Side-chain swaps in a nanobody against Comamonas 4-alpha-L-fucosyltransferase

The target is 4-alpha-L-fucosyltransferase from Comamonas, possibly just one domain of it: MNTDIMRVEFSHHIDASEADAEGFYEYYYEYDIYRFTLGGLSLVVRSYSDTWEQASVLRLEEAGKSRPLQPKDLKMPLVQQAREHLQSLGKQELRWFNPRHARYDPL

The starting nanobody, numbered sequentially rather than by an antibody scheme: EVQLQESGGGLVQAGGSLRLSCAASGRGFRIDTMGWFRQAPGKEREFVAEIWFEESITYYADSVKGRFTISRDNAKNTVYLQMNSLKPEDTAVYYCAAVPPGGYDGGYWGQGTQVTVSS

Predicted structure:
């Protein structure tokens, strides 16, 4: 019996300019990346620290190649399981990048 | 509101190069991704390239991979599209798009810049 288990990788990131002489940043982004993997396919999700209840699905990755999601991808077991995991962490506002409309849509 | 200022379009012979620029300006905004779309007459607008706030993360349409390179100025909300080995099939109006983080708002769009590749 094949019982693939979704793997979750987590990393924390800060992408910021150097502070100026007064201690202000030109830009400051702090966020977490979740990478969910099932059956050789990975889903990459980002959650900003200042809006931790939100998460945005960024892309799918397979064999070192990546693409945005399409509407048909939303039904994948990987996406369903990732959604459940994120919700268990308190991520209640889930979105995905929709390239057809150049925006994030509710997941 | 965010305003997008595009530049760099024009006429070029096949095999030539062009560099498009798009600068985002405005107040109280954050940009998650910026990218380029194009539309040829009688066709639907299609994705070309995008860059996420992490400059090492870029995506390209298959038709432009290896020929186009998108980049972003770390200090500014400006993106560039270097277009090499241009083909007549690349002729289109190129639109810059900017997407705020995870919002329900639609993305912001520039007015477009014409790229014409002659044989």
């Amino acid at each position: 019996m094949n019982t693939d288990i979704m793997r979750v990788e987590f990393s924390h990131h800060i992408d910021a300019s150097e502070a100026d002489a007064e201690g202000f940043y030109e830009y400051y982004y702090e966020y977490d990346i979740y990478r969910f993997t099932l059956g050789g396919l990975s889903l990459v999700v980002r959650s900003y620290s200042d809006t931790w209840e939100q998460a945005s699905v960024l892309r799918l990755e397979e064999a070192g190649k990546s693409r945005p999601l399409q509407p048909k991808d939303l039904k994948m077991p990987l996406v369903q399981q990732a959604r459940e995991h994120l919700q268990s962490l308190g991520k209640q506002e889930l979105r995905w990048f929709n390239p057809r409309h150049a925006r994030y849509d509710p997941l | 509101e965010v305003q997008l200022q595009e530049s760099g379009g024009g006429l070029v012979q096949a095999g030539g190069s062009l560099r498009l620029s798009c600068a985002a300006s405005g107040r109280g905004f954050r940009i998650d991704t910026m990218g380029w779309f194009r539309q040829a007459p009688g066709k639907e607008r299609e994705f070309v390239a995008e860059i996420w706030f992490e400059e090492s993360i870029t995506y390209y349409a298959d038709s432009v991979k290896g020929r186009f390179t998108i980049s972003r100025d770390n200090a500014k909300n400006t993106v560039y599209l270097q277009m090499n080995s241009l083909k007549p099939e690349d002729t289109a109006v190129y639109y810059c798009a900017a997407v705020p983080p995870g919002g329900y708002d639609g993305g912001y769009w520039g007015q477009g810049t014409q790229v014409t590749v002659s044989s």

All structures and binding outcomes here are computed, and none has been checked by experiment.

1. Swapping D32→R in CDR1 and P100→S, G103→D and Y104→R in CDR3 is computed to be unfavorable. The variant cannot be placed reliably. Originally, binder D32 forms a salt bridge with target R46 and hydrogen bonds with target Y48 and Y104, while the binder's own Y104 rests against target R95 and P106. Arginines facing arginines could repel, but no swap is isolated. The starting design remains the reference, the best so far.

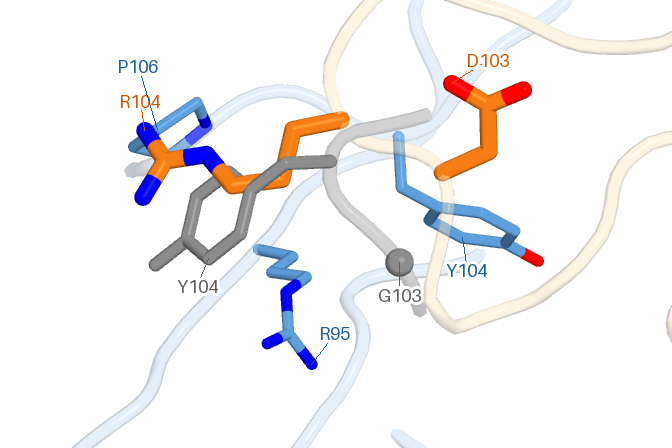
Y104→R and G103→D near target R95, Y104 and P106, overlaid on the earlier pose, with old side chains gray, new ones orange and target residues blue. The close-ups each come from a single predicted structure, whose polar contacts are dashed; some don't hold up in repeat predictions, and the text doesn't count them.

2. With E54→A in CDR2 and P101→R, G103→D and D105→G in CDR3, the modelled interaction gets much stronger. The pose shifts. Binder A54 keeps the glutamate's contact with target Y31, adds a backbone hydrogen bond to it and reaches Y29. Binder R101 lies against target Y48, as the proline did, but also pairs with D50. Positions 103 and 105 only graze the target. The credit belongs to the set, and all four swaps enter the reference.

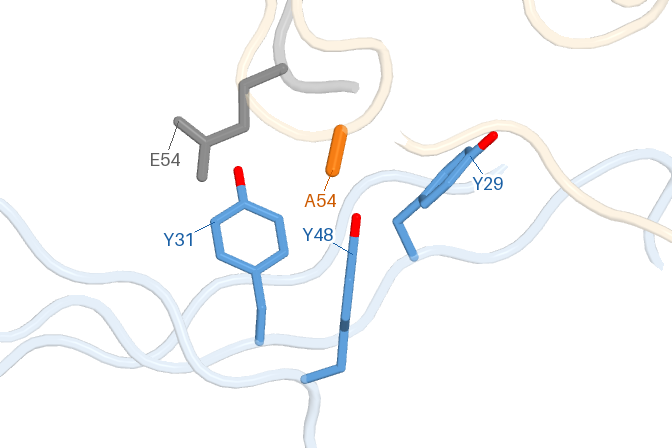
E54→A beside target Y29, Y31 and Y48, with the old binder overlaid on the new pose.

3. G102→R in CDR3 is computed to be unfavorable. The glycine has no lasting contact, whereas the arginine meets target T51 and forms a salt bridge with E53. However, binder T33, F37 and E55 lose their contacts with target F97, P99 and L58, respectively, which seems to outweigh the new charge pair.

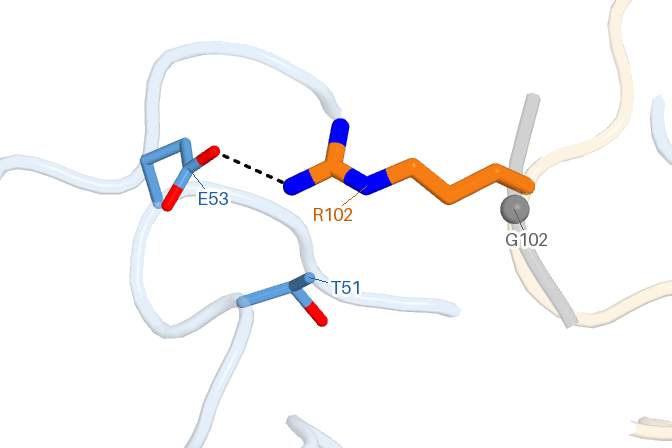
G102→R with target T51 and E53.

4. Combining R30→G and D32→N in CDR1, F53→Q in CDR2 and G105→E in CDR3 makes the modelled interaction much weaker. No dependable pose emerges. In the reference, binder R30 pairs with target D50, and binder D32 with target R46 and R95, while F53 and G105 are marginal. Removing the CDR1 charges is a plausible cause, though this step cannot separate the swaps.

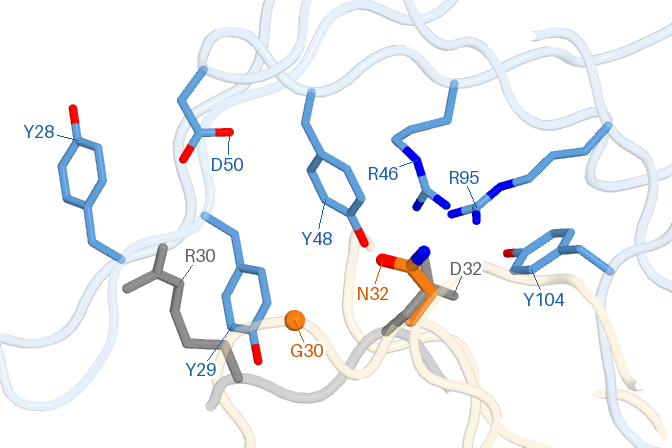
D32→N and R30→G overlaid on the earlier pose, near target residues including R46, D50 and R95.

5. E55→D in CDR2 is computed to be strongly unfavorable. The glutamate lies along target Y31, R46 and L58 and forms a salt bridge with R46. Aspartate, one methylene shorter, gives up all of this and pairs with target R59 instead. Keeping the charge is apparently not enough without the reach.

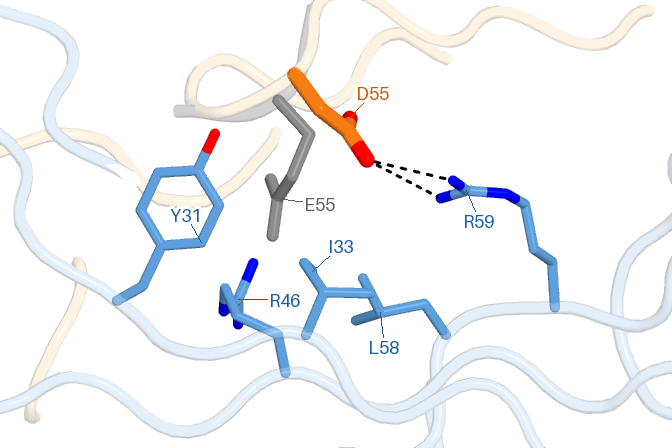
E55→D among target Y31, I33, R46, L58 and R59.

6. After S56→G in CDR2, the modelled interaction gets stronger. Neither residue holds a steady contact, so the effect is probably indirect, perhaps through glycine's greater backbone freedom. Binder Y104 now nestles against target Y104 and makes a backbone-to-backbone hydrogen bond with it, although the links from binder D32 to target R95 and binder N74 to target D15 disappear. G56 joins the reference.

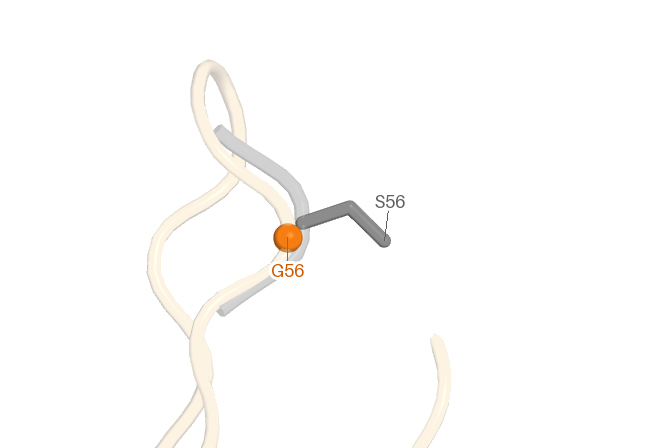
S56→G, with no target residue close enough to draw.

7. The CDR2 charge reversal E55→R leaves the modelled interaction much weaker. Arginine retains the contact with target Y31 but not those with L58 or R46, whose positive charge it likely repels. Nearby, binder W52 trades target F97 and Y104 for Y31 and R46, and binder A54 loses its backbone hydrogen bond.

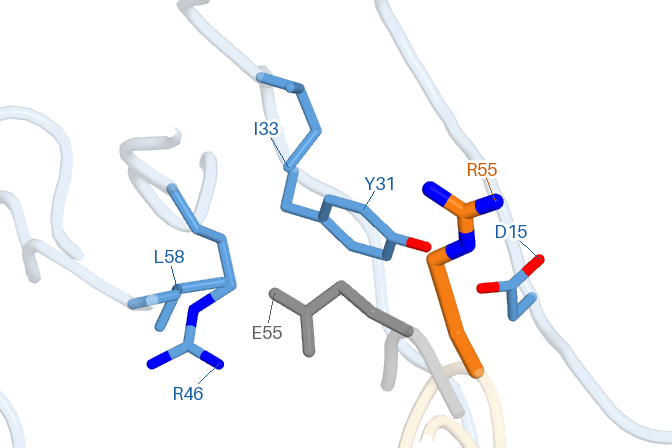
E55→R with target residues including Y31, R46 and L58.

8. Together, F53→I, E55→Q and Y59→F in CDR2 and G105→R in CDR3 are computed to be very unfavorable. Binder Q55 keeps the glutamate's neighbors but only hydrogen-bonds to target R46. Binder I53 gains a firmer contact with target Y29, F59 stays against target R67 and P68, and R105 remains peripheral. The lost salt bridge at 55 fits steps 5 and 7, but the other swaps may contribute.

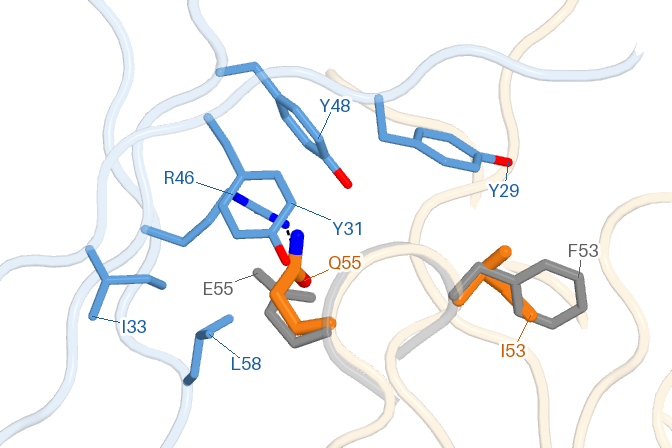
E55→Q and F53→I near target residues including Y29, Y31, R46 and L58.

9. The modelled interaction gets far weaker with R101→G in CDR3. The arginine leans on target Y48, pairs with D50 and hydrogen-bonds to T51, and glycine replaces none of this. Binder R30 picks up target Y29 and Y48 without making up the loss. This suggests that R101 supplies part of the gain in step 2.

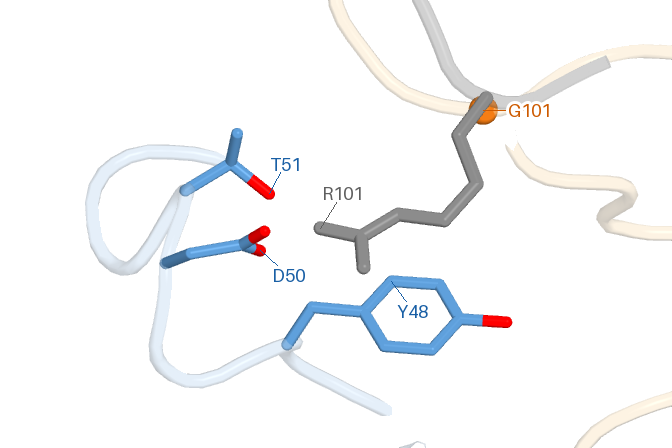
R101→G with target Y48, D50 and T51.

10. A54→Y in CDR2 is computed to be heavily unfavorable. Tyrosine still touches target Y31 but loses alanine's backbone hydrogen bond to it and the contact with Y29. Next door, binder E55 abandons target R46 for R59. The ring seems too bulky to let the loop sit properly.

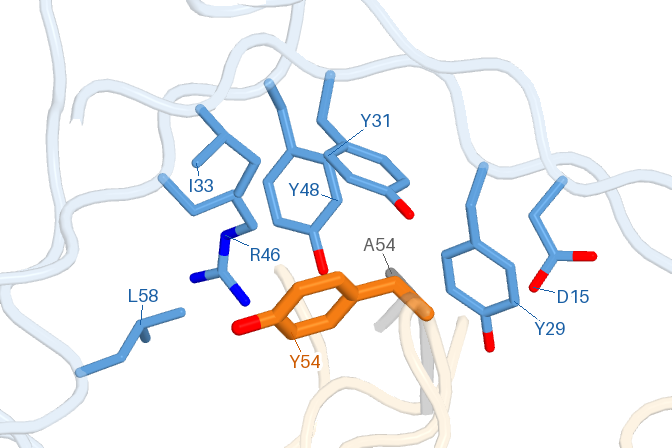
A54→Y among target residues including Y29, Y31 and R46.

11. Replacing the CDR2 tryptophan, W52→I, makes the modelled interaction a great deal weaker. The indole spans target L58 and F97 and hydrogen-bonds to target Y104. Isoleucine, smaller and lacking a side-chain donor, keeps only F97. The backbone bond between the two Y104 residues also goes, so hydrophobicity alone appears insufficient here.

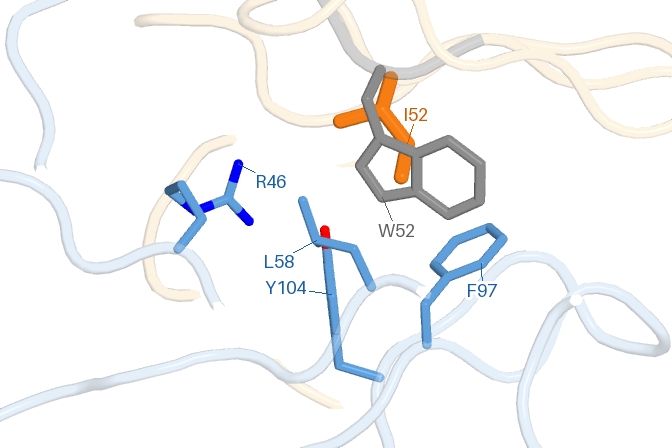
W52→I with target R46, L58, F97 and Y104.

12. On its own, D32→N in CDR1 is computed to be strongly unfavorable. The prediction no longer settles on a trustworthy pose. Asparagine is about the size of aspartate but neutral, so it cannot form the salt bridge with target R46, and it may accept hydrogen bonds from target Y48 and Y104 less well. This swap could by itself account for step 4.

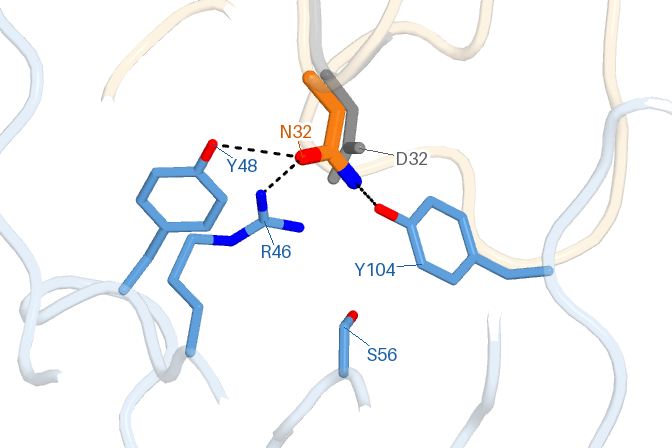
D32→N with target R46, Y48, S56 and Y104.

13. With V99→Q in CDR3, the modelled interaction gets much weaker. Both side chains touch target Y104, so the direct contact explains little. Binder T33 loses target F97, and the backbone bond between the Y104 residues disappears. A compact, nonpolar valine may support the surrounding loops better than a long polar amide.

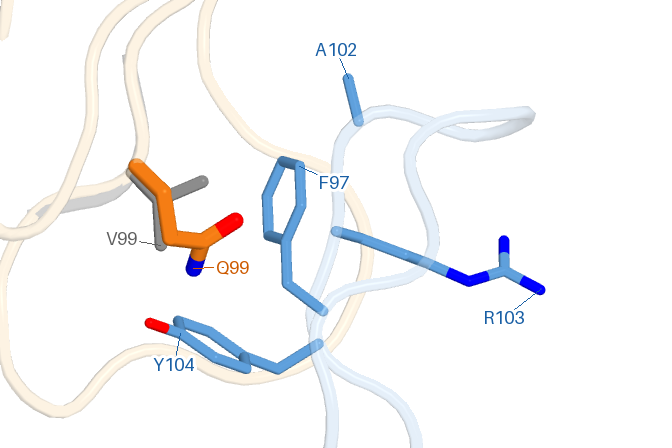
V99→Q with target F97, A102, R103 and Y104.

14. The set of D32→R in CDR1, A54→V in CDR2 and V99→I and G105→D in CDR3 is computed to be very unfavorable. The binding pose becomes uncertain. As in step 1, a positive charge replaces the binder aspartate that pairs with target R46, making it the likeliest cause. Extra bulk at 54 and 99, which face target tyrosines, cannot be judged separately.

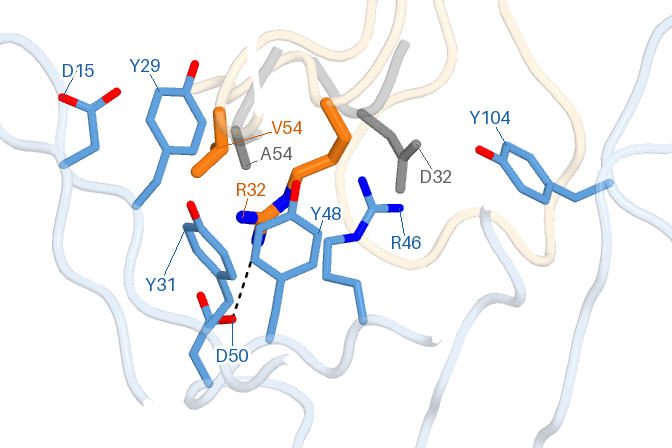
D32→R and A54→V near target residues including Y29, Y31, R46 and Y104.

15. R30→K in CDR1 leaves the modelled interaction essentially unchanged. Arginine forms a salt bridge with target D50, while lysine only brushes it. That bridge seems dispensable, perhaps because binder R101 also pairs with D50. The reference keeps R30.

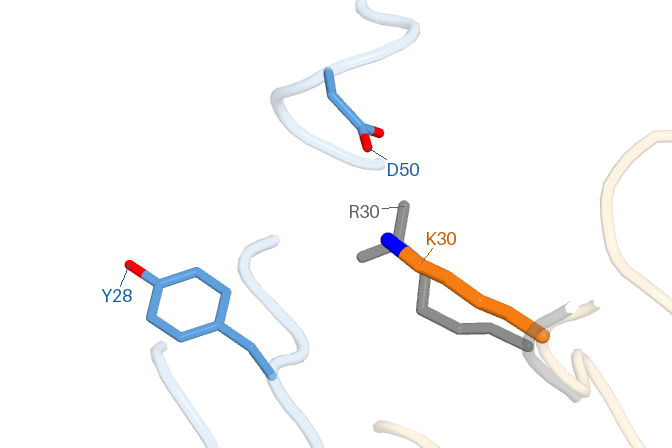
R30→K with target Y28 and D50.

16. P100→V in CDR3 is computed to be favorable. Neither residue has a persistent target contact, and the only gain is a restored hydrogen bond from framework N74 to target D15. Removing proline's ring may relax the loop, but the contacts do not really explain the result. V100 is carried into the reference.

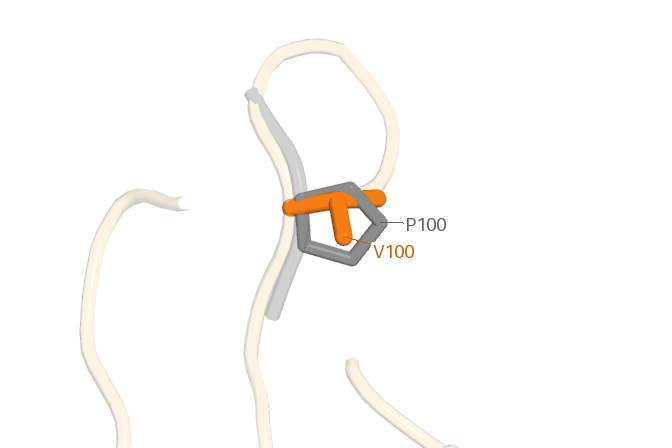
P100→V, with no target residue near enough to show.

17. After A54→L in CDR2, the modelled interaction is far weaker. Leucine touches target Y29 and Y31 and even reaches Y48, but alanine's backbone hydrogen bond to Y31 is gone. So is the one from binder I31 to target Y29. As with tyrosine, added bulk seems to cost the close backbone approach.

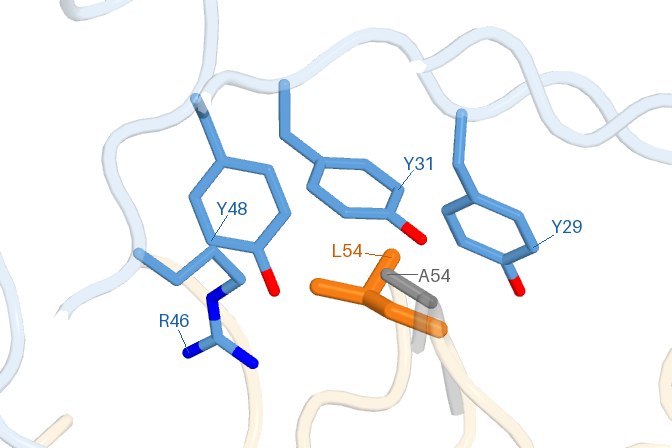
A54→L with target Y29, Y31, R46 and Y48.

18. Y104→Q in CDR3 is computed to be strongly unfavorable. The binder's tyrosine lies against target R95 and Y104 and shares a backbone hydrogen bond with the latter. Glutamine holds no steady contact, suggesting that the ring keeps this stretch of backbone in place. The salt bridge from binder D32 to target R95 returns but does not compensate.

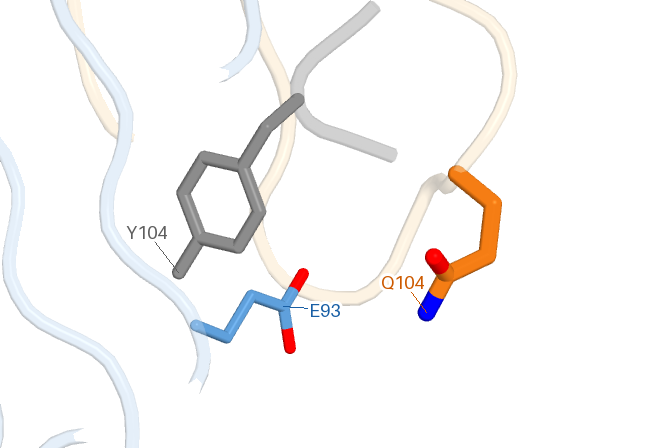
Y104→Q near target E93, with the old binder overlaid on the new pose.

The best design overall is the reference from step 16, which carries E54→A, S56→G, P100→V, P101→R, G103→D and D105→G. Its modelled interaction is much stronger than the starting design's, and its interface is predicted with confidence.

Its sequence is: EVQLQESGGGLVQAGGSLRLSCAASGRGFRIDTMGWFRQAPGKEREFVAEIWFAEGITYYADSVKGRFTISRDNAKNTVYLQMNSLKPEDTAVYYCAAVVRGDYGGGYWGQGTQVTVSS

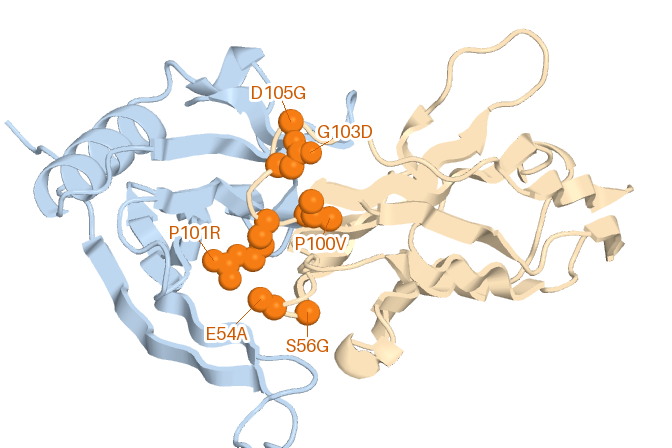
The whole final complex, with the target pale blue, the binder pale orange and side chains that differ from the start as orange spheres.

So what does this target want? The predictions favor two acids facing target R46: aspartate at binder position 32, which also bonds to target Y48 and Y104, and glutamate at 55, long enough to lie along target Y31 and L58. They favor arginine at binder 101 for target Y48, D50 and T51, whereas position 30 tolerates lysine.

Around these charges, the predictions favor binder W52 across target L58, F97 and Y104, binder Y104 against target R95 and Y104, and binder V99 beside that same target tyrosine. Binder position 54 does best with a small alanine, which lets the backbone bond to target Y31. Binder G56 and V100 help without steady contacts, presumably through loop shape.

The predictions argue against neutralizing binder D32, shortening or reversing the charge of E55, enlarging A54, stripping R101, replacing the rings at 52 and 104, or putting glutamine at 99. A new salt bridge, such as the one from arginine at binder 102, is not expected to help when it costs existing contacts.